# Exploring side-chain changes in a nanobody against a plasmid stabilization protein

The target is a plasmid stabilization protein from Psychromonas.

Target sequence: MSQVTIEYTETFSNSTDLAIMHLMRWNDELSVLDKVESTVDTFESAVNNNPLIYPVSPNLFDVAGISSIREANINGFKLLYEAEEQGEETLITALLLLGQKQSVKEQLTQHCLMYR

Starting nanobody, numbered sequentially along the chain: QVQLVESGGGLVQPGGSLRLSCAASGFDFDSIRLIFMGWFRQAPGQGLEAVAAIGGNGGDTYYADSVKGRFTISRDNSKNTLYLQMNSLRAEDTAVYYCAALVLETDRPPKLRTYWGQGTLVTVSS

All structures and binding effects described here are computed, not measured.

## 1. Positions 30 and 61

The first variant changes the nanobody's D to E at position 30 in CDR1 and T to P at position 61 in CDR2, and predicted affinity stays about the same. Neither position steadily contacts the target before or after. Binder Y62 comes to rest against target E106, without evident benefit. The starting design remains the parent sequence.

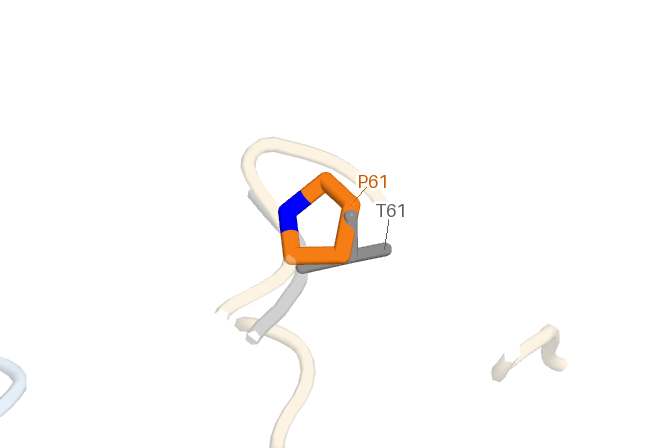
T to P at position 61, with the old side chain gray and the new one orange; target residues, blue in close-ups, are too distant to appear here. Throughout, dashed lines are the polar contacts of just the one model drawn; the discussion ignores those that don't recur across predictions.

## 2. Position 35

Changing I to L at position 35 in CDR1 is predicted to impair binding severely. Binder I35 lightly brushes a hydrophobic patch formed by target L60, V63, A64, I66 and L108, whereas the variant has no reliable placement on the target. Leucine is the same size but branches farther from the backbone, so shape probably matters here, either for the fit or for the loop's conformation. I35 stays.

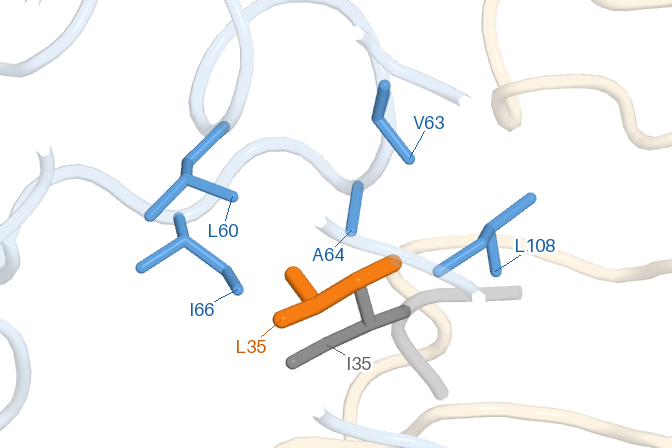
I to L at position 35, beside target L60, V63, A64, I66 and L108.

## 3. Position 62

With Y to A at position 62 in CDR2, computed binding goes down sharply. Binder Y62 has no steady target contact in the parent sequence, yet without it no convincing complex emerges. The contacts do not explain this, although the ring may support the nanobody's own binding surface. The change is dropped.

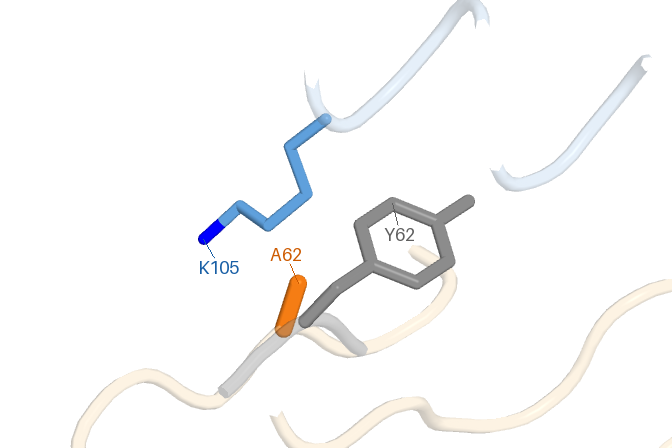
Y to A at position 62 near target K105, with the variant overlaid on the parent's pose.

## 4. Position 114

The change of T to D at position 114 in CDR3 is predicted to be tolerated, with no real gain. Binder T114 hydrogen-bonds to the backbone of target C112 and lies against C112 and Y115, while aspartate only grazes them. Elsewhere, binder Y62 meets target E106 and binder P110 leaves target L95. The threonine's hydrogen bond seems dispensable, but the parent sequence is kept.

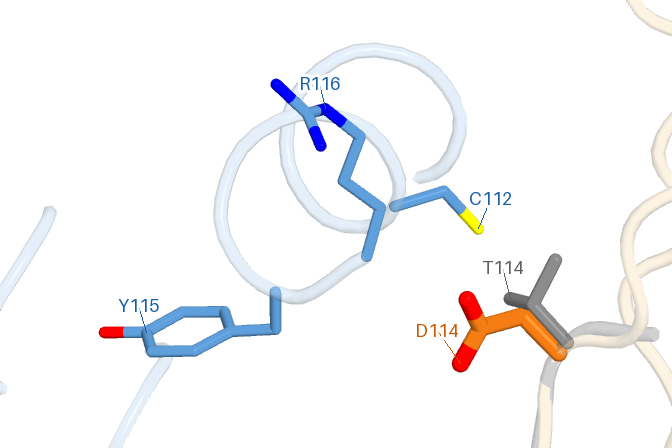
T to D at position 114, with target C112, Y115 and R116.

## 5. Position 102

Predicted affinity decreases greatly on changing L to K at position 102 in CDR3. Binder L102 nestles against target L108 and Y115, and the lysine variant finds no dependable binding mode. A likely reason is the cost of stripping water from a charged group to place it among nonpolar side chains. L102 is retained.

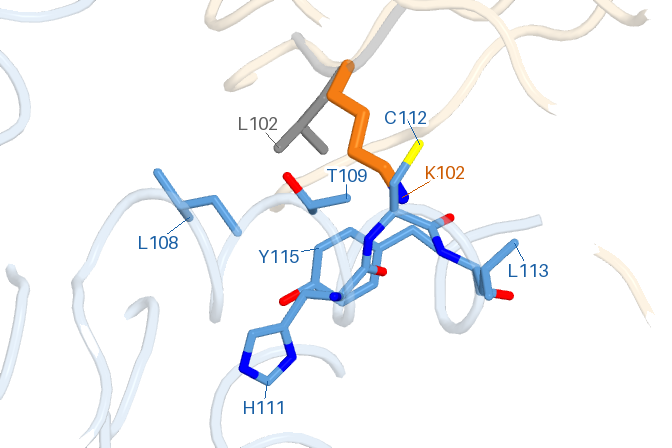
L to K at position 102, overlaid on the parent's pose near target L108, C112 and Y115.

## 6. Position 57

Changing N to Q at position 57 in CDR2 is expected to reduce affinity markedly. Binder N57 hydrogen-bonds to the backbone of target D62 and V63, pairs its own backbone with that of V63, and touches V63 and A64. With glutamine, the complex can no longer be modelled with any certainty. The amide is preserved, so the extra methylene may be too much for such a close approach. The parent sequence stands.

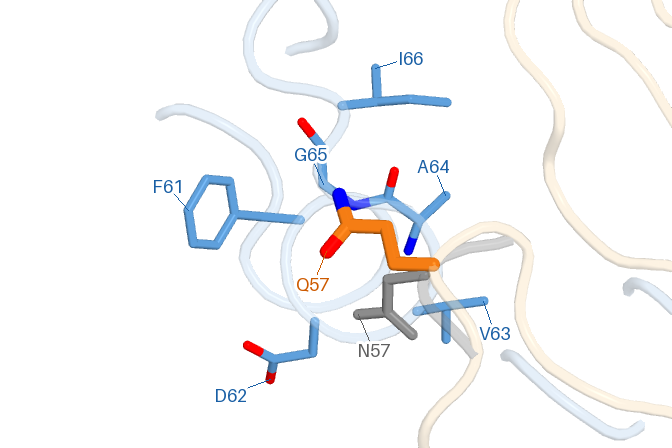
N to Q at position 57, overlaid on the parent's pose beside target F61 through I66.

## 7. Positions 29 and 36

This variant combines F to D at position 29 with F to L at position 36, both in CDR1, and is predicted to improve binding. Position 29 has no lasting target contact in either form. Binder F36 lies across target L108, T109 and C112, while the smaller leucine keeps only L108. Meanwhile, binder N57 gains a hydrogen bond to the backbone of target F61, and binder Y62 settles against target E106 and T109.

Less bulk at position 36 may let CDR2 sit closer, though the effects of the two changes cannot be separated. Both enter the parent sequence.

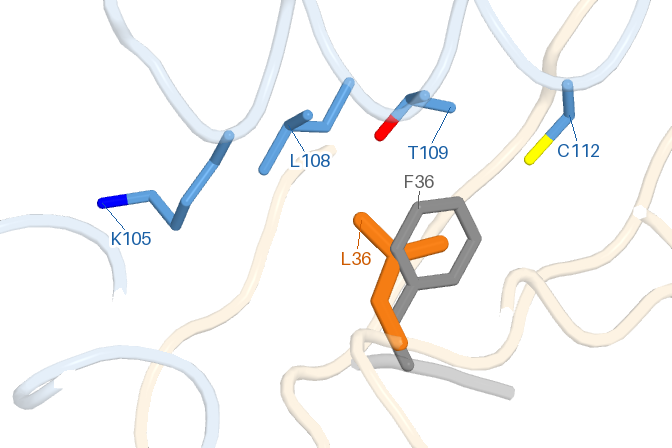
F to L at position 36, facing target K105, L108, T109 and C112.

## 8. Position 33

Computed binding is essentially unchanged by R to N at position 33 in CDR1. Both side chains lean on target I66, which suggests that this contact needs no positive charge. Binder Y98 gains packing and a hydrogen bond with target R116, while binder P110 loses target L95 and binder T114 loses its hydrogen bond to target C112. These shifts may offset one another, and R33 stays.

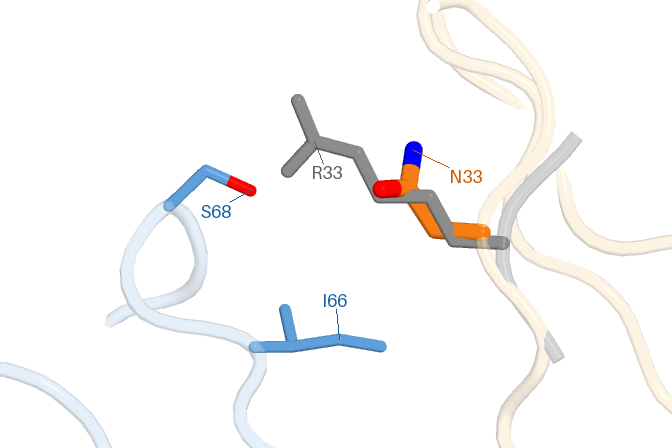
R to N at position 33, with target I66 and S68.

## 9. Position 60

Changing D to N at position 60 in CDR2 leaves predicted affinity about level. Binder D60 rests against target K105, whereas the neutral asparagine touches target V63 and hydrogen-bonds to the backbone of target D62. Binder N57, however, loses its hydrogen bond to target F61 and its packing with V63. The loop appears to trade one set of contacts for another, and the change is not adopted.

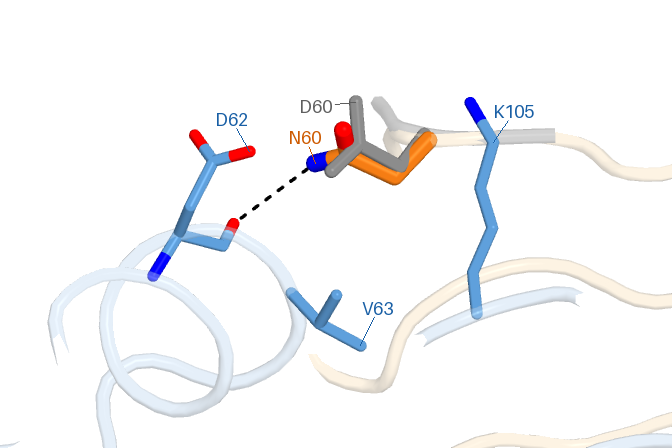
D to N at position 60, with target D62, V63 and K105.

## 10. Position 114

The change of T to W at position 114 in CDR3 is predicted to be highly damaging. Threonine fits against target C112 and Y115 and bonds to the C112 backbone, but tryptophan leaves the nanobody without a trustworthy docked position. Since aspartate is tolerated without that bond, crowding by the large indole ring is the likelier cause. T114 remains.

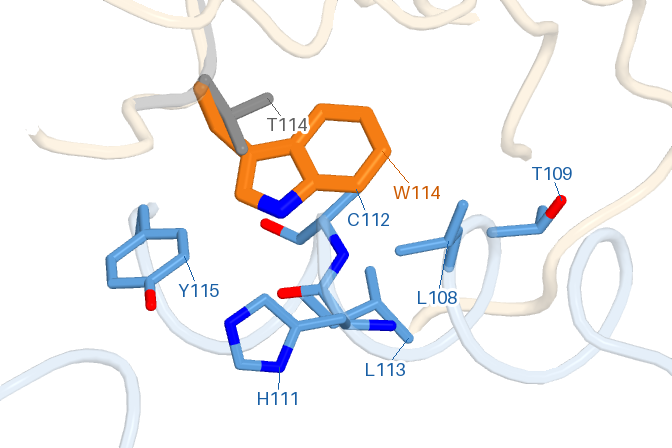
T to W at position 114, overlaid on the parent's pose near target C112, L113 and Y115.

## 11. Position 56

A variant with G to N at position 56 in CDR2 shows no appreciable shift in computed binding. The main-chain hydrogen bond with target V63 survives, and the new side chain reaches target A64. There seems to be room for more than glycine here, but little reward for filling it. The parent sequence keeps G56.

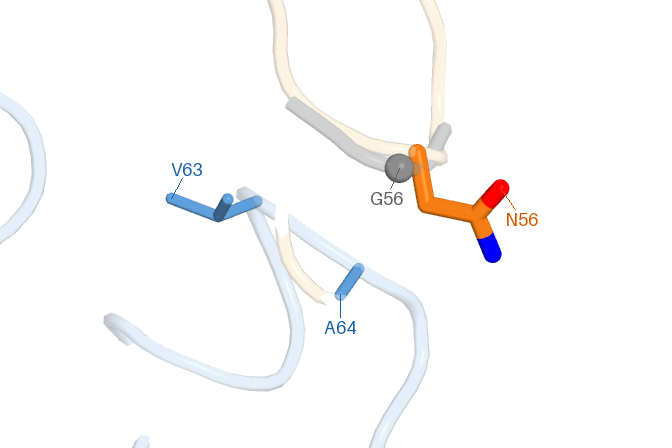
G to N at position 56, beside target V63 and A64.

## 12. Position 61

Changing T to A at position 61 in CDR2 is expected to enhance affinity. Both residues only skim target K105. The difference appears next door, where binder D60 exchanges its packing against K105 for a backbone hydrogen bond to it. Alanine may let the loop adjust in a way that threonine, or the rigid proline of the first variant, does not. A61 joins the parent sequence.

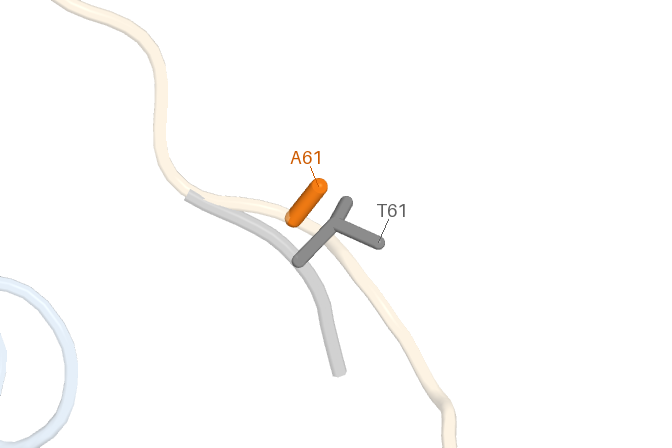
T to A at position 61, with no target residue near enough to draw.

## 13. Positions 36 and 57

Combining L to F at position 36 in CDR1 with N to G at position 57 in CDR2 is predicted to impair binding greatly. In the parent sequence, L36 meets target L108, and N57 engages target F61, V63 and A64. The variant has no well-defined bound arrangement. Restored bulk, a more flexible CDR2 or both could be responsible, and neither change is kept.

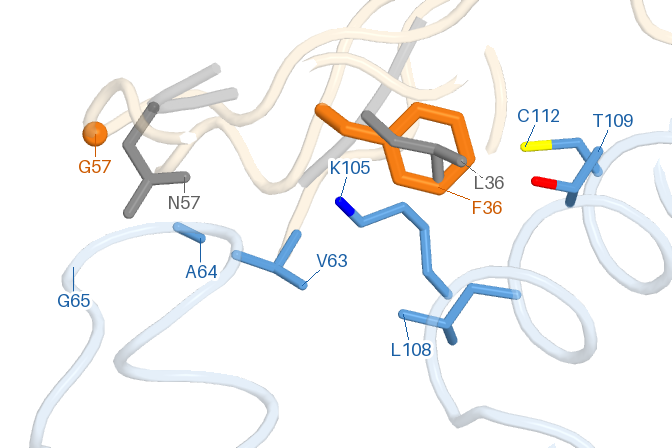
L to F at position 36 and N to G at position 57, with target V63, A64, L108, T109 and C112.

## 14. Position 36

With L to W at position 36 in CDR1, predicted affinity decreases steeply. The nanobody adopts a different pose, in which tryptophan lies against target I20, M21, M24 and L33 instead of L108. The ring probably cannot fit at the original site, and its new hydrophobic contacts do not appear to compensate. L36 stays.

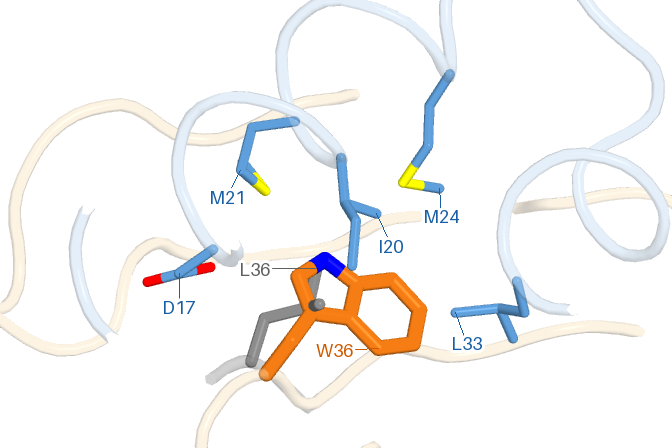
L to W at position 36, with the parent overlaid on the new pose near target I20, M21, M24 and L33.

## 15. Positions 36 and 58

When L to V at position 36 in CDR1 accompanies G to A at position 58 in CDR2, computed binding goes down. Valine still contacts target L108, and alanine, like glycine, hardly reaches target K105. Binder I35 gains contact with target I66, but target C112 loses both its packing with binder L102 and its hydrogen bond with binder T114. Either the shorter valine or a stiffer CDR2 might shift the nanobody's seating. Both changes are discarded.

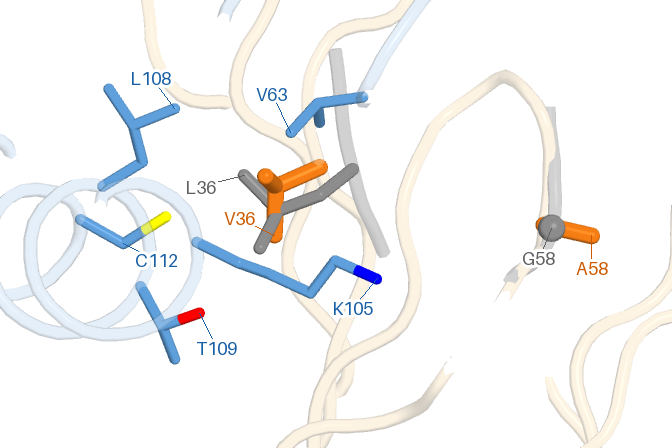
L to V at position 36 and G to A at position 58, with target V63, K105, L108, T109 and C112.

## 16. Position 57

On its own, N to G at position 57 in CDR2 is predicted to be tolerated, leaving binding much as before. Glycine gives up the hydrogen bond to target F61 and the contact with target A64, but preserves main-chain pairing with target V63, which may be what counts. The large loss in variant 13 therefore points to phenylalanine at position 36, at least alongside this glycine. N57 is retained.

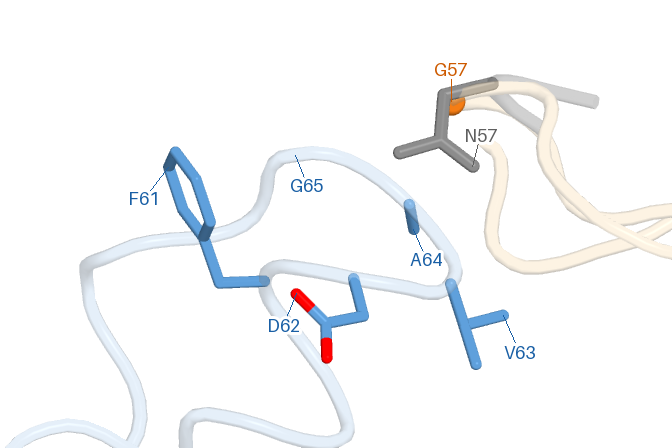
N to G at position 57, beside target F61 through G65.

## 17. Position 31

Changing S to Y at position 31 in CDR1 is predicted to be advantageous. Neither residue holds a steady contact with the target, so direct contacts do not explain the gain. Elsewhere, binder I35 closes onto target I66, and binder Y98 packs and hydrogen-bonds with target R116. Target C112 loses its contact with binder L102 and its hydrogen bond with binder T114. Similar shifts occur in variants 8 and 15 without a gain, so an indirect effect on seating is only a possibility. Y31 is carried forward.

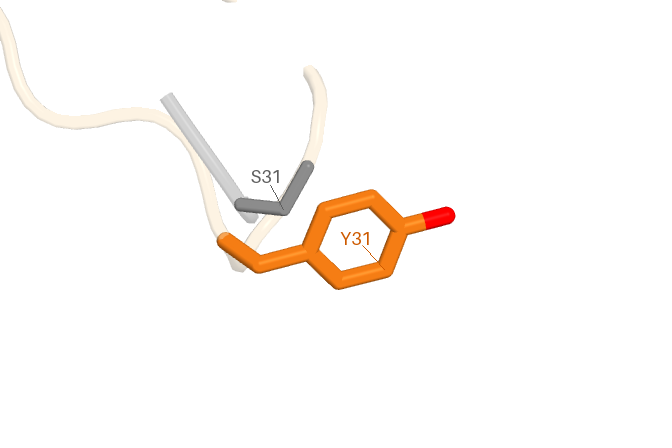
S to Y at position 31, with no target residue close enough to show.

## The resulting design and what the target favors

Variant 17 is the best design overall, with predicted binding far better than that of the starting nanobody. It carries F to D at position 29, S to Y at position 31, F to L at position 36 and T to A at position 61.

Final sequence: QVQLVESGGGLVQPGGSLRLSCAASGFDDDYIRLILMGWFRQAPGQGLEAVAAIGGNGGDAYYADSVKGRFTISRDNSKNTLYLQMNSLRAEDTAVYYCAALVLETDRPPKLRTYWGQGTLVTVSS

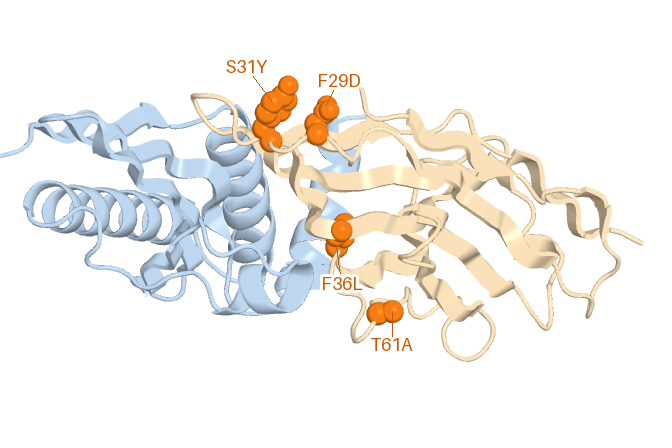
The whole final complex, with the target pale blue, the binder pale orange and the side chains that differ from the start as orange spheres.

The predictions favor a closely fitted, largely nonpolar surface against the target helix running from K105 to Y115. Binder L36 and L102 cover target L108, while framework residues F40, L48 and W116 gather around target L113. Leucine is the preferred residue among those tried at positions 36 and 102, and position 114 accepts a small side chain such as threonine or aspartate. Tyrosine is worth keeping at position 62, where it ends up against target K105, E106 and T109.

Along target F61 to I66, the models favor isoleucine at binder position 35 and main-chain pairing of binder positions 56 and 57 with target V63, for which either glycine or asparagine serves. CDR3 adds nonpolar contacts through L104, P110 and L112, and a salt bridge from R108 to target E84, though no variant tests these. Binder Y31 and A61 are also favored, apparently for indirect reasons.

The predictions argue against bulky aromatics at binder position 36, tryptophan at 114, lysine at 102 and removal of the ring at 62. They also disfavor leucine at 35 and glutamine at 57, where even chemically conservative changes carry a large cost in computed binding.